Nanobody mutations at an interface with IcaR

Target, the biofilm operon icaADBC HTH-type negative transcriptional regulator IcaR from Myxococcota: MSRQQAAGELSTADRILHAAELEFAAVGYAPARLADIAARAGIRRPSLLYHFESKELLYRAVVELAFDQLGAQLRRFMGGDGEFEAQLEAVVRSFASFLDARPTLAPILVRELIDDPDHDEDATRRGGGGPGRAIVLERVVPLLTLVENFIRERGAERLRPGLPVRAALVQVAANLLLRSSVGGLRVPLWGPGDHAMTLAKLLFFADHDPHDPLDPLDPK

Starting nanobody (VHH): QVQLQESGGGLVQAGGSLRLSCAVSGSSLFRLVVGWYRQAPGKQREFVASIDSYDITNYRDSVKGRFTISRDNAKNTVYLQMNSLKPEDTAVYYCNAEGSLRWGSGRYGRYWGQGTQVTVSS

Predicted structure:
Amino acid sequence: MSRQQAAGELSTADRILHAAELEFAAVGYAPARLADIAARAGIRRPSLLYHFESKELLYRAVVELAFDQLGAQLRRFMGGDGEFEAQLEAVVRSFASFLDARPTLAPILVRELIDDPDHDEDATRRGGGGPGRAIVLERVVPLLTLVENFIRERGAERLRPGLPVRAALVQVAANLLLRSSVGGLRVPLWGPGDHAMTLAKLLFFADHDPHDPLDPLDPK
Amino acid sequence: QVQLQESGGGLVQAGGSLRLSCAVSGSSLFRLVVGWYRQAPGKQREFVASIDSYDITNYRDSVKGRFTISRDNAKNTVYLQMNSLKPEDTAVYYCNAEGSLRWGSGRYGRYWGQGTQVTVSS
């Protein structure tokens, strides 16, 4: 009771953001209507517009909140004096958990990538080049760069020789993003296990000594 | 101007418990990821625990099962319950908050408290 009522103690602006996230994830940016978002938030459309002047500003706020929270979570694991492999594992696990806890984010990002106007002559008719493209460039690319720099700086001789770090990072992130966007198809497509961490380790790190009894990747 | 005020630190015997509080002013907790860091003498500041606006928590492995982070939105306060304390938990504990205060392309902020000393005697 009180915890559910505590969520209801959010400011009107914060309630609007939550309702908007649900609606944008359900129908996408272009079909989403402010009236439906206001109804989901328990207010009228003029009250919504008092807090957010446009659908575009509201969408930007939704996406910025999500990526600011993700960035804050990931930065925690990249600082300090921990073991690099454990820190990288924590980063990958945290990203996966974030997406699973925020099932609305992955579909939003996937739609922005699919609707890129540079790759589809019909993109402007579908609303391609929408507000999410700018947000991806302003939030996602710097976050990828932050993680890439962490991997290069802390990985050093542990990394697979010649590894294209940014590409490898994107491959891991794209797998997790898609996996989180397919709902009930996750198990039929990816199987019942969760192998993302094992595959990330195999991708990033140089071959282990096959005779090392402590190597967790050596089946012995 | 987000401000973080820690309280609850002190001296405790090994195996004991403490509860740290971080009172947040200047923004609601919904807009922030709030967490705890600690720094022992001669060591780098290290992550301990965090909680986001959807109550998703993360913990440093060495404190899992012993520490619990929680929040109370009505009091705009985040708590760290520390049980089964060990001498290696001795450190200054800092509350940290991160987030954007303005919607849209608003300024991203990182905020720190002053710290509270936790000392665990053997």

The site was a mostly helical face of IcaR, with acidic residues (D14, E21, E64, D68), basic residues (R75, R76, R102), two glutamines (Q69, Q73) and nonpolar side chains such as L10, L65, A72 and F77. All structures here were computer models, and every effect on binding was predicted from them rather than measured. Residues are numbered sequentially along each chain, not by an antibody scheme. Each variant was compared with the parent, meaning the best design up to that point.

1. Mutating S to R at position 100, in CDR3, made computed binding go up. The serine had only grazed the target's D68. The arginine lay against both E64 and D68 of the target and formed a salt bridge with each. It also came near the target's positively charged R139, but pairing one long cationic side chain with two carboxylates probably outweighed that repulsion. This variant became the parent.

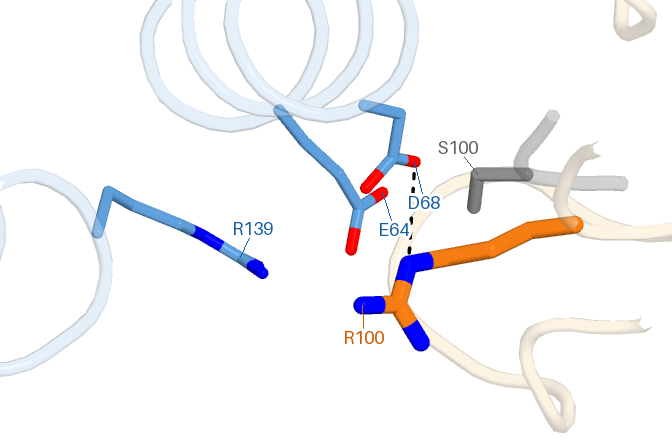
The S to R mutation at position 100 beside target E64, D68 and R139, with the old side chain gray, the new one orange and the target's residues blue. In every panel, a dashed line is a polar contact in that particular model; only those that persist from model to model count as bonds in the text.

2. With R to I at position 110, also in CDR3, computed binding went up. The arginine had sat close to the target's R75, one positive charge next to another. The isoleucine made no lasting contact with IcaR, so the benefit likely came from removing that repulsion. The binder's S53 also gained a backbone hydrogen bond to target Q69. The mutation was carried forward.

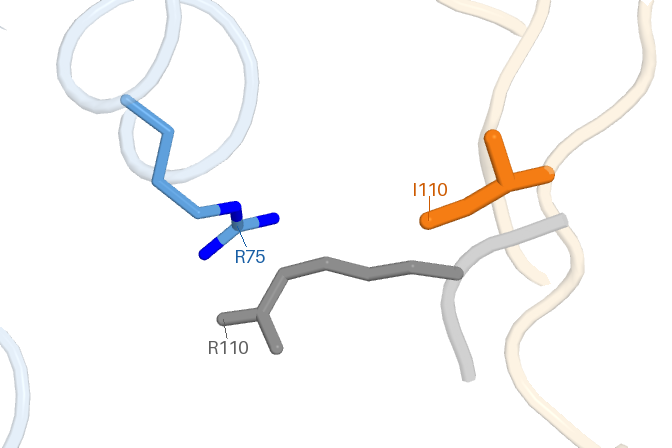
The R to I mutation at position 110, shown with target R75.

3. Two mutations came together, Y to W at position 54 in CDR2 and L to N at position 101 in CDR3, and computed binding went up sharply. The tyrosine had rested against target E21 and R102 and hydrogen-bonded to E21. Tryptophan gave up that bond but kept both neighbors and reached H18 and L22 as well. Position 101 had no stable contact with the target as either residue. Elsewhere, binder I56 gained contact with target F98, while binder R31 stopped packing against target D14 and binder D52 lost a salt bridge to target R102. The broader coverage of the indole ring is a plausible cause, although the two mutations were not tested separately. Both entered the parent.

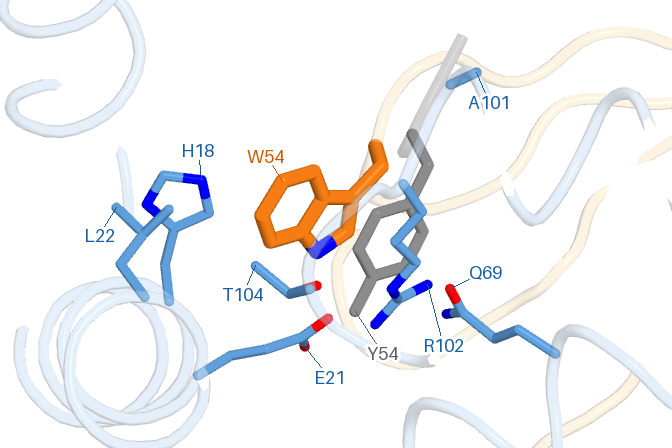
The Y to W mutation at position 54 among target residues including H18, E21, L22 and R102.

4. Changing D to Y at position 52, in CDR2, sent computed binding far down. The aspartate had lain against target Q69. Tyrosine kept that contact, added Q73 and F98, and hydrogen-bonded to Q73. Its neighbors gave ground, however: binder S50 lost its hydrogen bond to Q73 and its contact with R76, and binder F47 left target F77. The replacement may have disturbed how CDR2 was seated, at a cost its own new contacts could not repay. The parent stayed as it was.

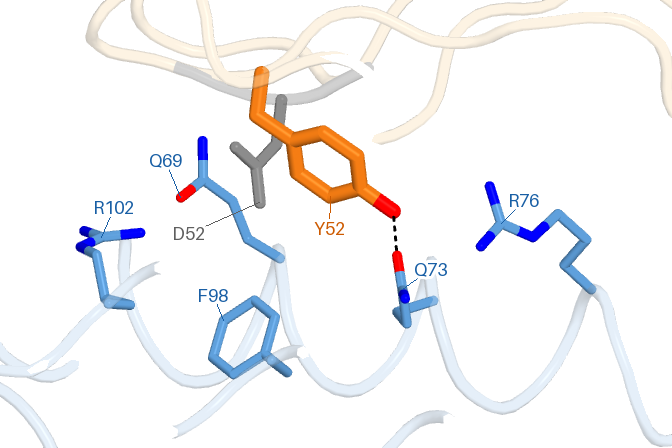
The D to Y mutation at position 52, with target Q69, Q73, R76, F98 and R102.

5. Computed binding went down steeply with V to A at position 33, in CDR1. The valine had fitted against target Q69 and A72. Alanine lost both and instead made a backbone hydrogen bond to target R76. Three other hydrogen bonds disappeared, from the binder's F30 to Q69 and from its S50 and I56 to Q73. The branched side chain probably filled a space against the helix and held the surrounding polar groups in register. The variant was dropped.

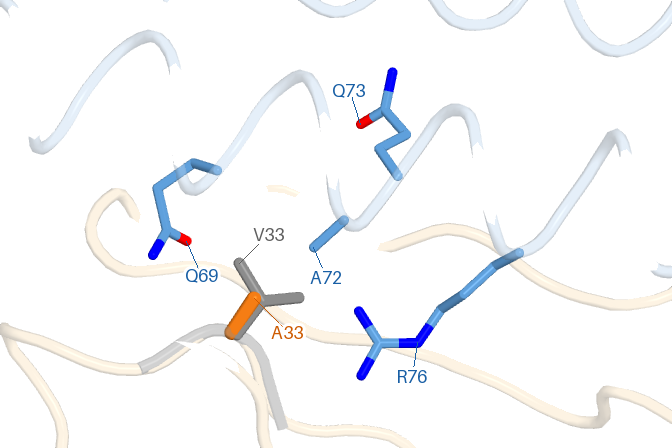
The V to A mutation at position 33, with target Q69, A72, Q73 and R76.

6. The mutation of Y to N at position 59, at the end of CDR2, left computed binding about the same. Both residues only brushed target F77, so the aromatic ring seemed to contribute little at this edge of the interface. The parent kept its tyrosine.

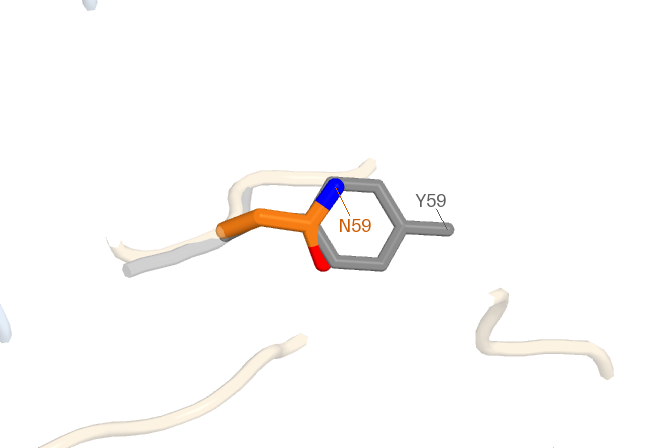
The Y to N mutation at position 59, with no target residue near enough to be drawn.

7. With S to P at position 50, in CDR2, computed binding hardly moved. Proline kept the serine's contact with target R76 but, lacking a hydroxyl, lost the hydrogen bond to Q73. That bond therefore appeared dispensable, and its loss alone was unlikely to explain variants 4 and 5. Serine was retained.

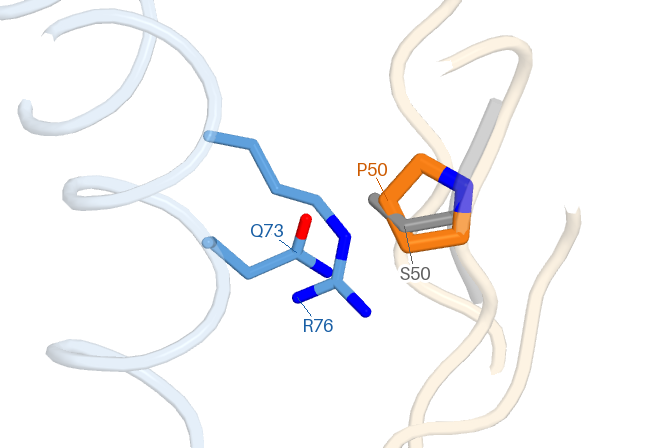
The S to P mutation at position 50, next to target Q73 and R76.

8. Combining I to L at position 56 in CDR2 with Y to D at position 108 in CDR3 drove computed binding far down. Leucine preserved the backbone hydrogen bond to target Q73 and the contacts with F98 and A101, exchanging R102 for S97. The change at 108 was more drastic. Tyrosine had leaned on target D68 and hydrogen-bonded to R75, whereas aspartate did neither and put a negative charge near D68. Binder R100 also stopped packing against target E64. Repulsion and lost contacts at 108 seemed the likelier cause, but the leucine could not be ruled out. Neither mutation was kept.

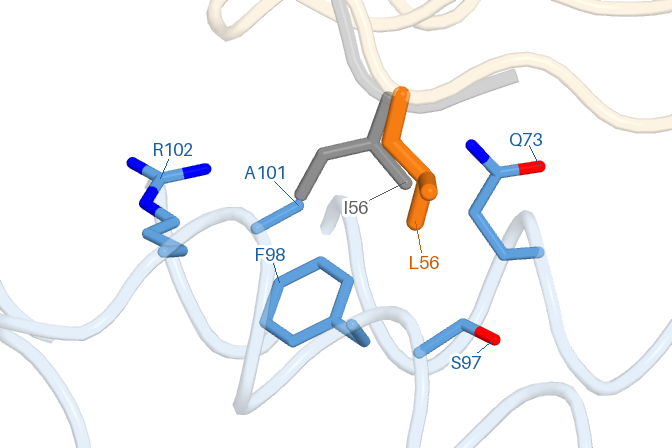
The I to L mutation at position 56, with target Q73, S97, F98, A101 and R102.

9. When W to Y at position 54 was paired with R to F at position 100, computed binding went down by a wide margin. Tyrosine touched target E21, A66 and R102 and hydrogen-bonded to R102, but no longer covered H18 and L22. Phenylalanine rested against target D68 and could form neither of the arginine's salt bridges. Binder V33 gained contact with target Q73, and binder S50 lost R76. The result was consistent with variants 1 and 3, though it did not show how the loss divided between the two positions. The parent was unchanged.

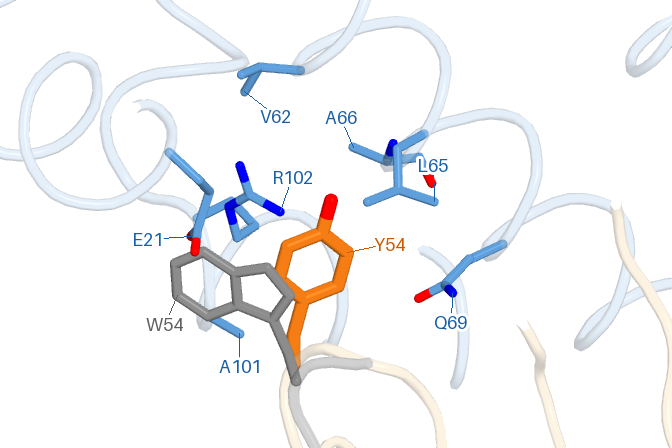
The W to Y mutation at position 54, with target residues including E21, A66 and R102.

10. For S to I at position 28 in CDR1 together with Y to I at position 108, computed binding went down heavily. In the parent, S28 had hydrogen-bonded to target D14, and Y108 had contacted D68 and hydrogen-bonded to R75. An isoleucine side chain can make neither bond, which may have mattered. The variant's position on the target could not be modelled reliably, so there were no new contacts to explain the result. It was set aside.

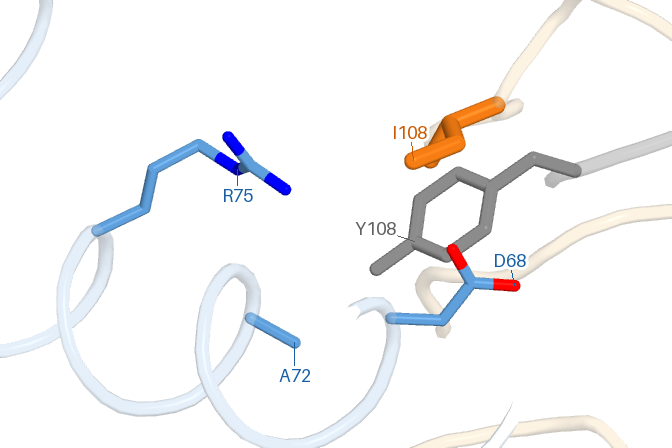
The Y to I mutation at position 108, with target D68, A72 and R75.

11. Computed binding went far down with S to H at position 28 plus N to E at position 96, at the base of CDR3. Histidine touched target L10 in place of the serine's hydrogen bond to D14. Glutamate turned the asparagine's hydrogen bond with target R76 into a salt bridge. Binder S53 lost its backbone hydrogen bond to Q69, and binder R100 its packing against E64. Either longer side chain might have shifted the fit, and the new charge pair did not compensate. Both mutations were discarded.

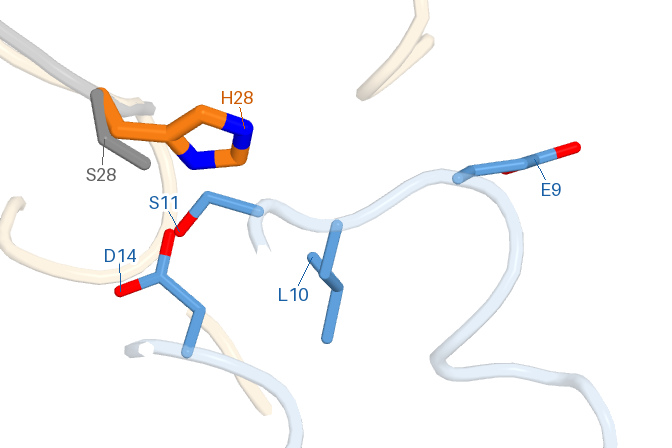
The S to H mutation at position 28, near target E9, L10, S11 and D14.

12. On its own, N to D at position 96 left computed binding essentially level. Here too a salt bridge replaced the hydrogen bond to target R76. The binder's E98 already paired with that arginine, so a second carboxylate may have added little. This tolerance of an acid pointed tentatively to H28 as the problem in variant 11, although glutamate is longer than aspartate. The parent kept N96.

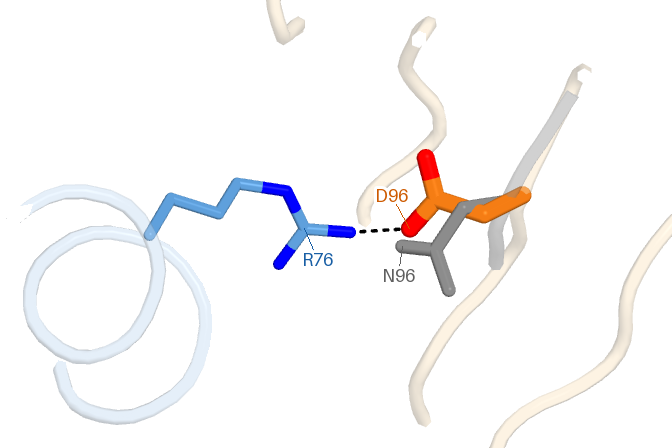
The N to D mutation at position 96, facing target R76.

13. The pair of F to L at position 30 in CDR1 and R to H at position 100 brought computed binding down markedly. The phenylalanine had nestled among target L10, D14, L17, H18 and L65, with a backbone hydrogen bond to Q69. Leucine retained only the D14 contact. Histidine, shorter than arginine and mostly uncharged, made a hydrogen bond to target D68 in place of the salt bridges to E64 and D68. The binder's F47 also lost F77, its S50 the bond to Q73, and its S53 the backbone bond to Q69. Either mutation could have accounted for the drop, and neither was carried forward.

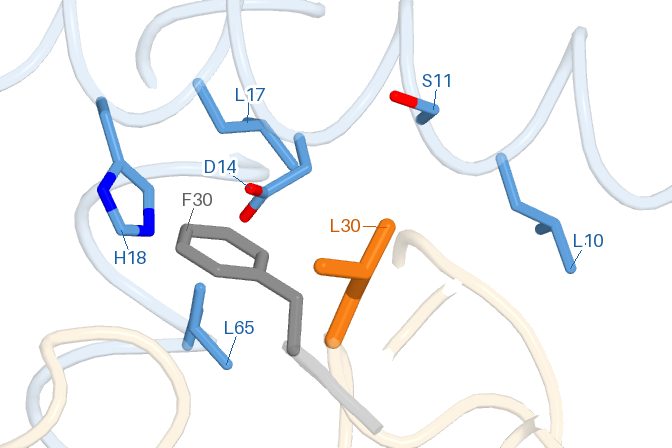
The F to L mutation at position 30, with target L10, S11, D14, L17, H18 and L65.

14. After D to T at position 52, computed binding went down sharply. Threonine touched target Q69 just as aspartate had, so the local contact did not explain the result. Binder W54 gained target L65 but lost E21, and the hydrogen bonds from binder F30 to Q69 and binder S50 to Q73 were gone. Since both a large and a small neutral residue fared poorly here, the aspartate's charge or shape probably helped to position CDR2. The parent stood.

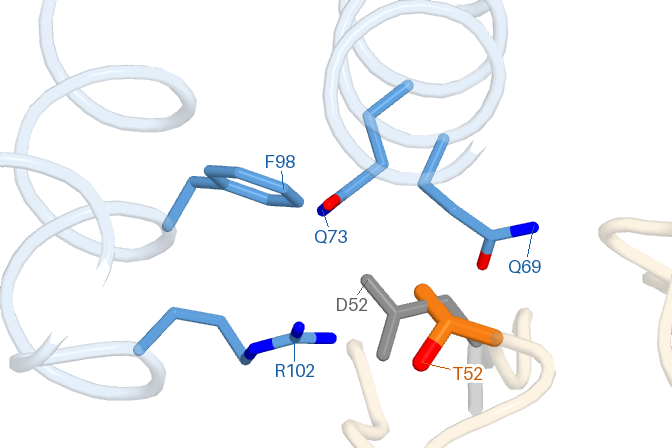
The D to T mutation at position 52, with target Q69, Q73, F98 and R102.

The best design overall was variant 3, carrying Y to W at position 54, S to R at 100, L to N at 101 and R to I at 110. Its computed binding was far above that of the start, and its interface was modelled with confidence.

Final nanobody: QVQLQESGGGLVQAGGSLRLSCAVSGSSLFRLVVGWYRQAPGKQREFVASIDSWDITNYRDSVKGRFTISRDNAKNTVYLQMNSLKPEDTAVYYCNAEGRNRWGSGRYGIYWGQGTQVTVSS

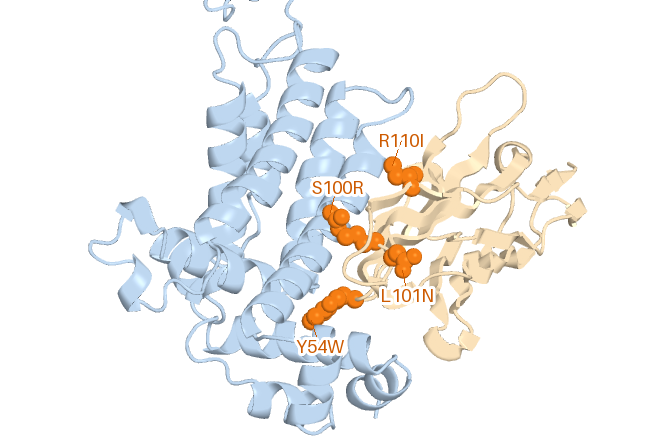
The whole final complex, with the target pale blue, the binder pale orange and the side chains that differ from the start as orange spheres.

For this face of IcaR, the predictions favored a long positive side chain at binder position 100 to pair with target E64 and D68, and an uncharged one at 110, near target R75. In the middle of the interface they favored valine at 33 against target Q69 and A72, and aspartate at 52. With less certainty, because these positions changed only in pairs, they favored three aromatic residues in the binder: F30 in the patch around target L10, L17 and L65, W54 across H18, E21, L22 and R102, and Y108 against D68 and R75. The same caveat applied to a small hydrogen-bonding residue at 28, facing target D14. Single mutations at 50, 59 and 96 made little difference. The changes to avoid were shrinking 33, replacing the aspartate at 52, and putting like charges near target R75 or, probably, D68. An added contact or salt bridge was no guarantee of better predicted binding, especially when neighboring residues lost theirs.